# A nanobody against an XRE-family transcriptional regulator

The target is an XRE-family transcriptional regulator from Nitrobacteraceae, or possibly one domain of it. The modeled site combines helical surfaces with neighboring loops and a little strand, offering acidic side chains, hydrophobic patches and exposed backbone.

Target sequence: MSAIWGTKTIDQWNNSSDTNRMVKKSQTSSEVWPSPRLIKAGRVLAGVDQATLASLAGITRQAVSVVETDSGEKMDPRRRKVLEAMQRTLEDEYGVEFFAASEDSGEGVRFRKSSKD

Starting nanobody: QVQLVESGGGSVQAGGSLRLSCAASGQTSRIRGYGWFRQAPGKEREGVAALIVKGGITYYADSVKGRFTVSLDNAKNTVYLQMNSLKPEDTALYYCAAPTNLRNDLLSEDYYDYWGQGTQVTVSA

This is the structural model for those sequences.
Amino acid sequence: MSAIWGTKTIDQWNNSSDTNRMVKKSQTSSEVWPSPRLIKAGRVLAGVDQATLASLAGITRQAVSVVETDSGEKMDPRRRKVLEAMQRTLEDEYGVEFFAASEDSGEGVRFRKSSKD
Amino acid sequence: QVQLVESGGGSVQAGGSLRLSCAASGQTSRIRGYGWFRQAPGKEREGVAALIVKGGITYYADSVKGRFTVSLDNAKNTVYLQMNSLKPEDTALYYCAAPTNLRNDLLSEDYYDYWGQGTQVTVSA
């Protein structure tokens, strides 16, 4: 069972009901989501090269390259932090949104629609 | 919303220098980057320089590399274009612009949502 939070869940998972989802995610999967492959798709969608993403994320280009080829299974903590930095940068600077699989569609990545408020 | 106001244009002889300013107001905390564009009479508007706020990453058109410098005073929400070694070919109406989100092609006007009204630069031979 995947614990699906999307980008807003990362910042909002302090809800006590989400504690059960955190436990289930930890118990049911060593896979990180969004996967390294999905994060790479986000970078390509945004049209940003590895060097620029690395600079904006405060990491090295080599770290980006290594993480983008990771399977996402049982990632060590340092690689997970690199992946999280990449995700945050794509979301915050490039307006990229990752969405998990649902009843009506598979997982994916898209540009976030502009808000007028 | 974001408003951009350019200033600092004027007339200068070839070889001279000018510094353009672009003051941003409104929801400036959402500005991830800035671009400078120019349009000479009878020509299409072209990207000149761009800056990504985070990290201070800059890009320049080949025609201005080494002569123009884009910079940002983030505390004043003001971006600058220092133009040195000016040539008559640099004569144009110069625009400041800001995108909603960054894209790879920061010298393309297609990704910029907010525009100033422009400031004229005239370089005499």
């Amino acid at each position: 069972m995947s614990a699906i939070w999307g980008t807003k869940t990362i910042d909002q998972w302090n809800n006590s009901s989400d504690t059960n989802r955190m436990v289930k995610k930890s118990q049911t999967s060593s896979e990180v989501w969004p996967s390294p492959r999905l994060i790479k798709a986000g970078r390509v969608l945004a049209g940003v090269d590895q060097a620029t993403l690395a600079s904006l994320a405060g990491i090295t280009r080599q770290a980006v390259s290594v993480v983008e080829t990771d399977s996402g299974e049982k990632m060590d903590p340092r690689r997970r932090k690199v992946l999280e930095a990449m995700q945050r940068t794509l979301e915050d600077e490039y307006g990229v949104e990752f969405f998990a699989a649902s009843e009506d569609s598979g997982e994916g990545v898209r540009f976030r629609k502009s808000s007028k408020d | 919303q974001v408003q951009l106001v350019e200033s600092g244009g004027g007339s200068v002889q070839a070889g001279g220098s000018l510094r353009l300013s672009c003051a941003a107001s409104g929801q400036t905390s959402r500005i991830r980057g800035y671009g400078w564009f120019r349009q000479a009479p009878g020509k299409e508007r072209e990207g000149v320089a761009a800056l990504i706020v985070k990290g201070g990453i800059t890009y320049y058109a080949d025609s201005v590399k080494g002569r123009f410098t884009v910079s940002l005073d983030n505390a004043k929400n003001t971006v600058y274009l220092q133009m040195n070694s000016l040539k008559p070919e640099d004569t144009a109406l110069y625009y400041c612009a800001a995108p909603t989100n960054l894209r790879n092609d920061l010298l393309s006007e297609d990704y910029y949502d907010y525009w100033g009204q422009g400031t004229q630069v005239t370089v005499s031979a």

Structures and outcomes alike are computed, not measured, and each verdict on binding is a prediction from a modeled interface score. Numbering is sequential along each chain and follows no antibody scheme. Each mutant is built on the incumbent, the best design so far, and compared with it.

## The CDR3 loop

The first mutant is R103W. The nanobody's Arg103 hydrogen-bonds to the backbone of target Tyr94 and lies against target Phe111. The mutant ranks lower. The model cannot place it reliably, perhaps because a rigid indole cannot reproduce arginine's combination of flexible reach and hydrogen bonding.

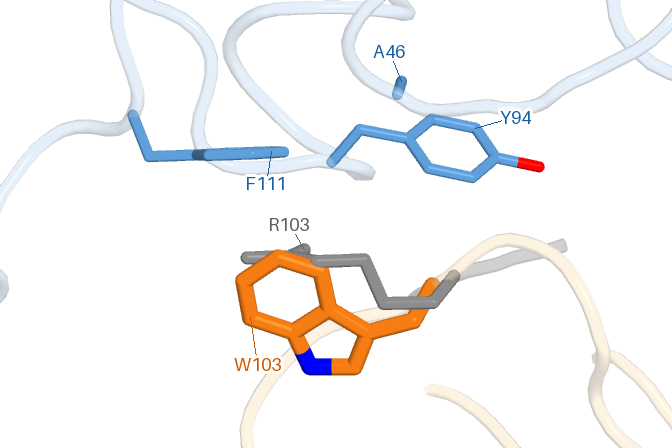
R103W beside target Ala46, Tyr94 and Phe111, with the old side chain gray, the new one orange and target residues blue. Throughout, dashed lines are the polar contacts of just the one model drawn; only those that persist from model to model count as bonds in the text.

E109S alters CDR3's Glu109, which has no persistent contact with the target. Predicted affinity is essentially unchanged, and the starting design stays. Serine finds no partner either, so this charge probably matters little to the interface.

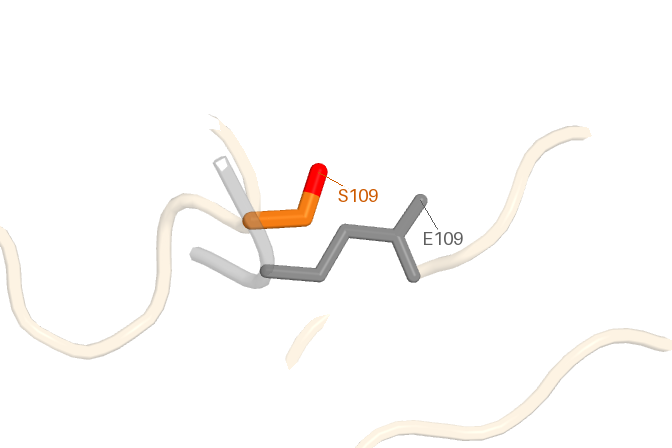
E109S, with no target residue near enough to be drawn.

## CDR3 together with CDR1 and CDR2

R30S+R103K+N104L changes Arg103 again, along with CDR1's Arg30, which grazes target Asp117, and CDR3's Asn104, which rests on target Gly47. The predicted effect is negative, and no dependable pose emerges. Lysine preserves the charge at 103, but any of the three substitutions could be responsible.

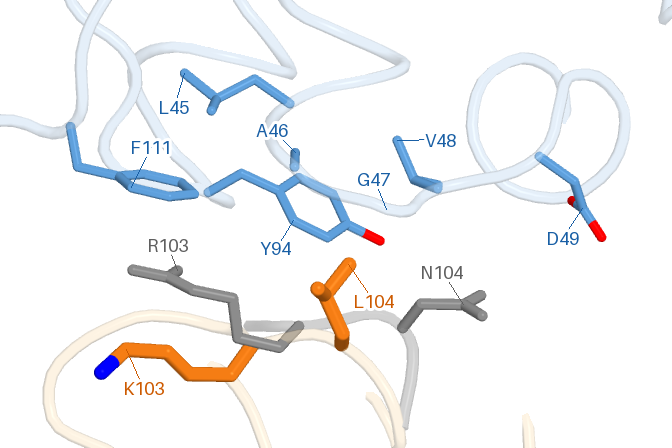
R103K and N104L overlaid on the earlier pose, near target Gly47, Tyr94 and Phe111.

I57N+L102Y+R103L replaces Arg103 and two aliphatic residues. CDR2's Ile57 touches target Leu56, while CDR3's Leu102 sits against target Glu93 and Tyr94 and shares a main-chain hydrogen bond with that glutamate. This mutant is inferior by the score. Its placement is uncertain, though losing arginine's polar tip and enlarging residue 102 are both plausible costs.

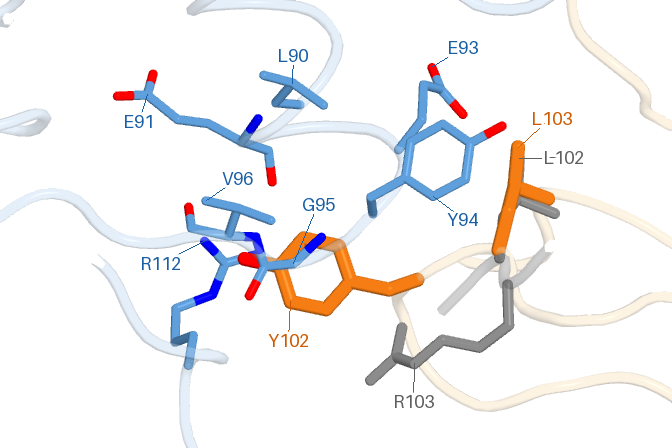
L102Y and R103L on the earlier pose, near target Glu93, Tyr94 and Gly95.

In I52F+L102G+N104F, the nanobody's Leu102 and Asn104 change together with its Ile52, which only brushes target Thr52, Leu56 and Tyr94. Predicted affinity decreases, and the model settles on no clear arrangement. Glycine removes the leucine's packing surface and the two new rings may crowd their neighbors, but these effects cannot be separated.

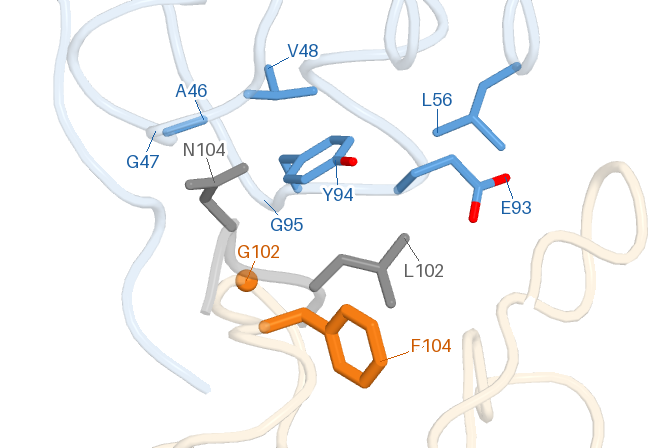
L102G and N104F superimposed on the earlier pose, with target Gly47, Glu93 and Tyr94.

R32Y+L102F+N104D pairs the same CDR3 positions with CDR1's Arg32, which hydrogen-bonds to the backbone of target Asp92 and lies along target Glu93 in a salt bridge. The combination ranks lower, without a trustworthy pose. Removing a positive charge and adding a negative one may suit this partly acidic site poorly, although the phenylalanine could also contribute.

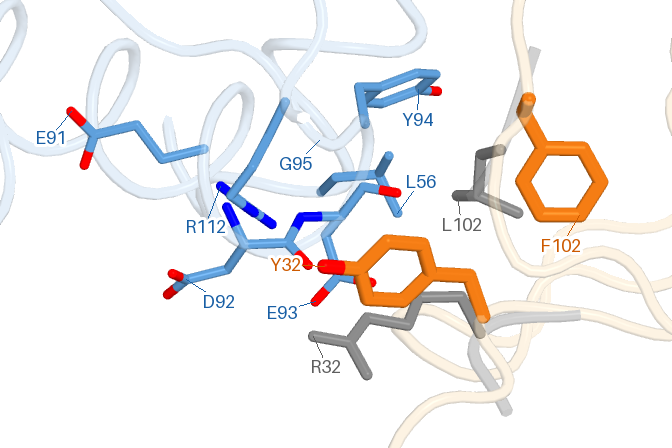
R32Y and L102F on the earlier pose, beside target Asp92, Glu93 and Tyr94.

K54I+Y59T+L102R changes Leu102 and two CDR2 residues. Lys54 leans on target Leu56 and hydrogen-bonds to its backbone, and Tyr59 skims target Thr52. The predicted effect is negative, so the starting design remains the incumbent. The geometry is too uncertain to read, but the loss of lysine's hydrogen bond or a charge in leucine's place could each hurt.

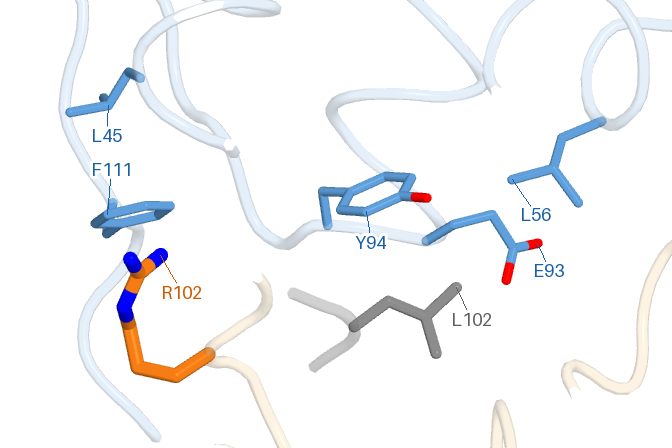
L102R laid onto the earlier pose, among target Leu56, Glu93, Tyr94 and Phe111.

## Around target Tyr94 and the C-terminal segment

N101Y replaces CDR3's Asn101, which rests against target Tyr94. Predicted affinity increases greatly, and this mutant becomes the incumbent. The new tyrosine covers target Tyr94 and Gly95 and hydrogen-bonds to target Arg112. Elsewhere, the nanobody's Thr100 now meets target Ser114, while its Arg32 loses the salt bridge. The ring probably helps by laying a broad face over the backbone that a glycine leaves exposed.

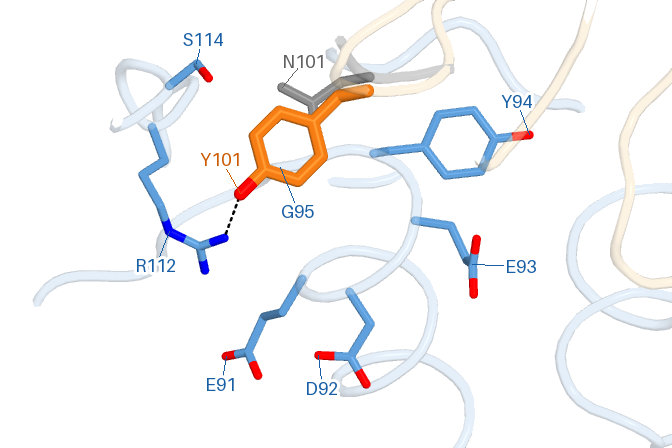
N101Y with target Tyr94, Gly95, Arg112 and Ser114.

Y101T+L102W+N104Y replaces that tyrosine, the adjacent Leu102, and Asn104, which in this incumbent touches target Gly47 and makes a main-chain hydrogen bond with target Ala46. By the score it is far inferior. No reliable complex is found, possibly because the mutant removes a useful ring while adding bulk at two other contact positions.

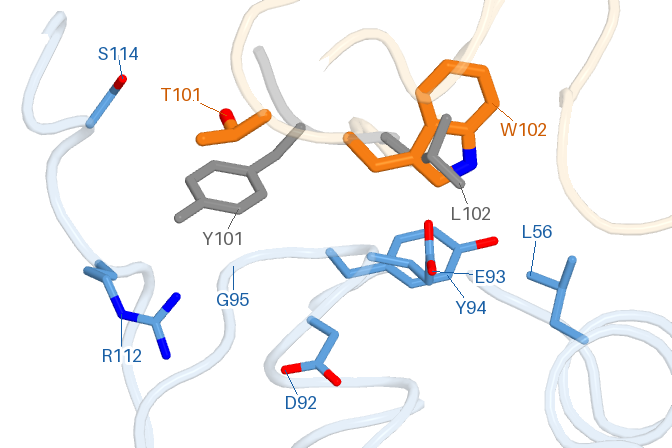
Y101T and L102W overlaid on the earlier pose, near target Glu93, Tyr94 and Gly95.

Y101G removes just the side chain that reaches target Tyr94, Gly95 and Arg112. The mutant ranks far lower and cannot be placed with confidence. This suggests that the tyrosine anchors CDR3, although glycine may also loosen the loop.

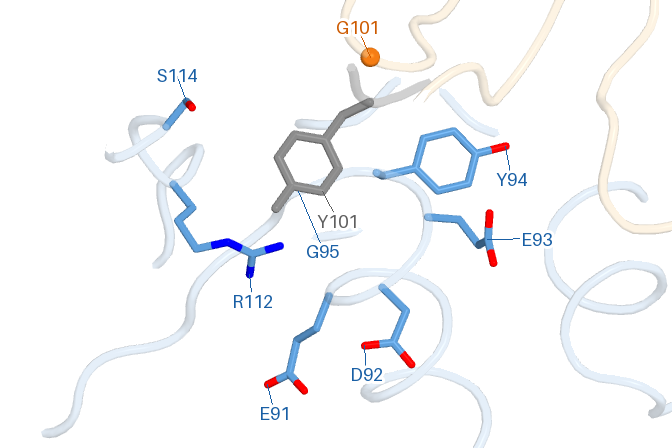
Y101G beside target Tyr94, Gly95 and Arg112.

T100E+N104S+D113V changes three CDR3 residues: Thr100, which touches target Ser114; Asn104, against target Ala46 and Gly47; and Asp113, which has no lasting contact. The predicted effect is positive, and all three substitutions are carried forward. Glu100 contacts target Ser114 and Ser115 and hydrogen-bonds to both, including the backbone of Ser115. The nanobody's Ser104 keeps the Gly47 contact without the Ala46 bond, and its Tyr101 loses the bond to target Arg112. A carboxylate suits serine hydroxyls and backbone amides, making Glu100 a plausible contributor, but no mutant isolates it.

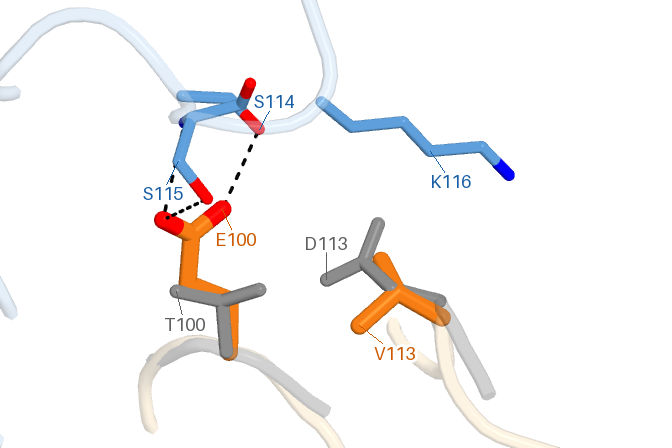
T100E and D113V with target Ser114, Ser115 and Lys116.

L102F exchanges only the leucine lying against target Glu93 and Tyr94. Predicted affinity decreases sharply. Phenylalanine keeps both contacts and the main-chain hydrogen bond, and the nanobody's Arg32 regains its salt bridge, so the contacts do not explain the drop. A branched aliphatic side chain may simply fit here better than a flat ring.

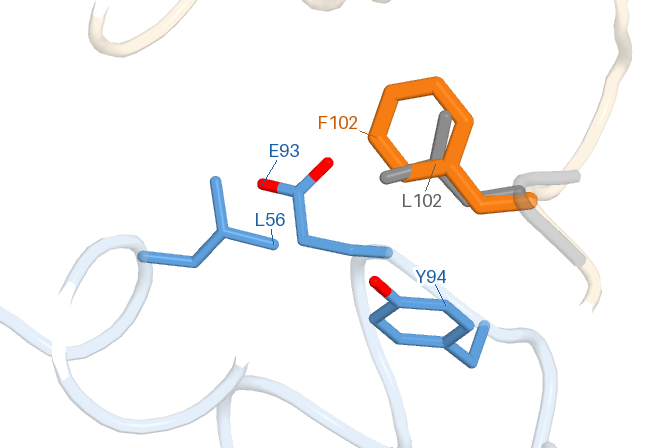
L102F among target Leu56, Glu93 and Tyr94.

Y101L puts leucine in place of the ring spanning target Tyr94 and Gly95. This ranks lower than the incumbent. Leucine retains only the Gly95 contact, while the nanobody's Arg32 recovers its salt bridge and its Ile57 reaches target Thr52. Hydrophobicity alone seems insufficient without the breadth to cover both target residues.

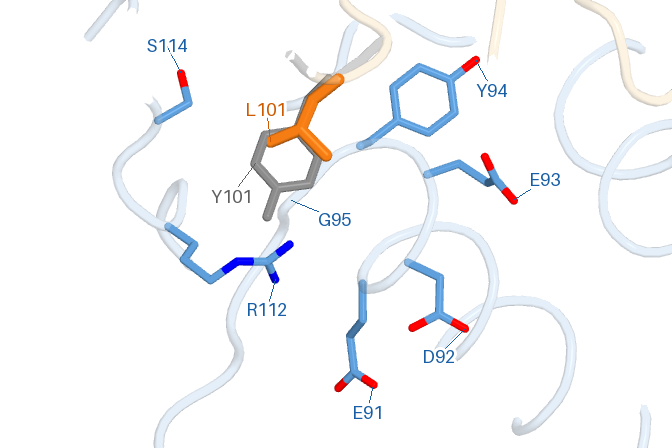
Y101L near target Tyr94, Gly95 and Arg112.

Y101A trims the same side chain, over target Tyr94 and Gly95, to a methyl group. Here the predicted effect is strongly negative. Alanine touches only Tyr94, and the nanobody's Glu100 loses its hydrogen bonds to target Ser115. Its Arg32 regains the salt bridge with target Glu93 but no longer lies against that residue. The larger penalty than with leucine suggests that bulk at 101 also helps position the neighboring glutamate.

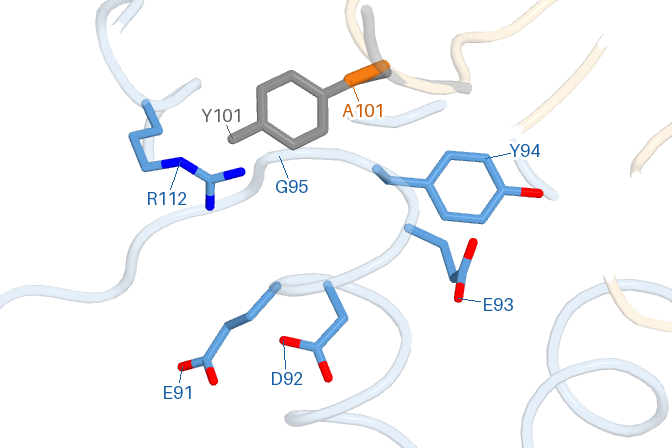
Y101A with target Glu93, Tyr94 and Gly95.

## CDR2 and the helix bearing target Leu56

G55A adds a methyl group to the nanobody's Gly55, which makes no stable contact with the target. The mutant is superior by the score and becomes the incumbent. Ala55 nestles against target Ser55 and Leu56, while the nanobody's Ile57 gives up its own contact with that leucine. The methyl probably fills a small gap beside the helix, and it may also stiffen CDR2.

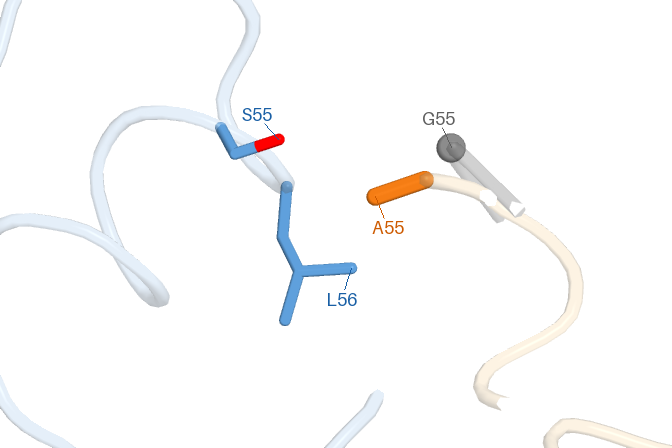
G55A beside target Ser55 and Leu56.

## The interface as a whole

The best design is G55A+T100E+N101Y+N104S+D113V. It ranks far higher than the starting nanobody, although confidence in its predicted interface is only moderate.

Final sequence: QVQLVESGGGSVQAGGSLRLSCAASGQTSRIRGYGWFRQAPGKEREGVAALIVKAGITYYADSVKGRFTVSLDNAKNTVYLQMNSLKPEDTALYYCAAPEYLRSDLLSEDYYVYWGQGTQVTVSA

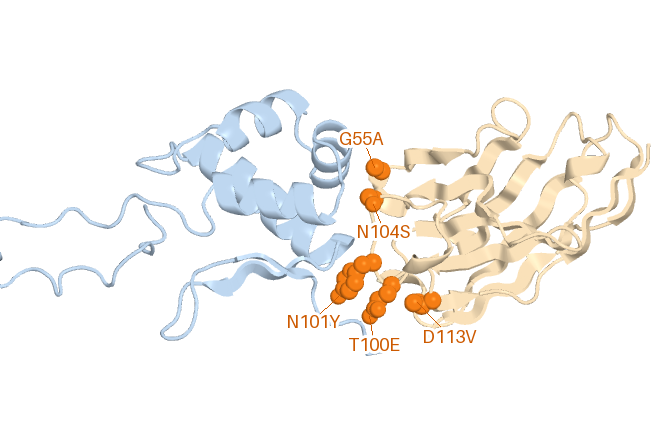
The final complex, with the target pale blue, the nanobody pale orange and the side chains that differ from the start as orange spheres.

The predictions favor an interface carried by nanobody residues 100 to 104. Position 101 does best with tyrosine, spread over target Tyr94 and Gly95, and position 102 with leucine, against target Glu93 and Tyr94. Arginine is preferred to tryptophan at 103, where it reaches target Phe111 and the Tyr94 backbone. Glutamate at 100, facing the target's C-terminal serines, and serine at 104 are supported only as a set with valine at 113. In the final model, Ser104 also makes the main-chain bond to target Ala46.

Around this core, the models favor alanine at nanobody position 55 and retain Arg32 and Lys54, whose long side chains hydrogen-bond to target backbone, though neither is tested alone. The salt bridge to target Glu93 seems a poor guide, since the best design lacks it and several lower-ranking mutants have it. For predicted affinity, the clearest things to avoid are a smaller side chain at 101 and an aromatic ring at 102 or 103.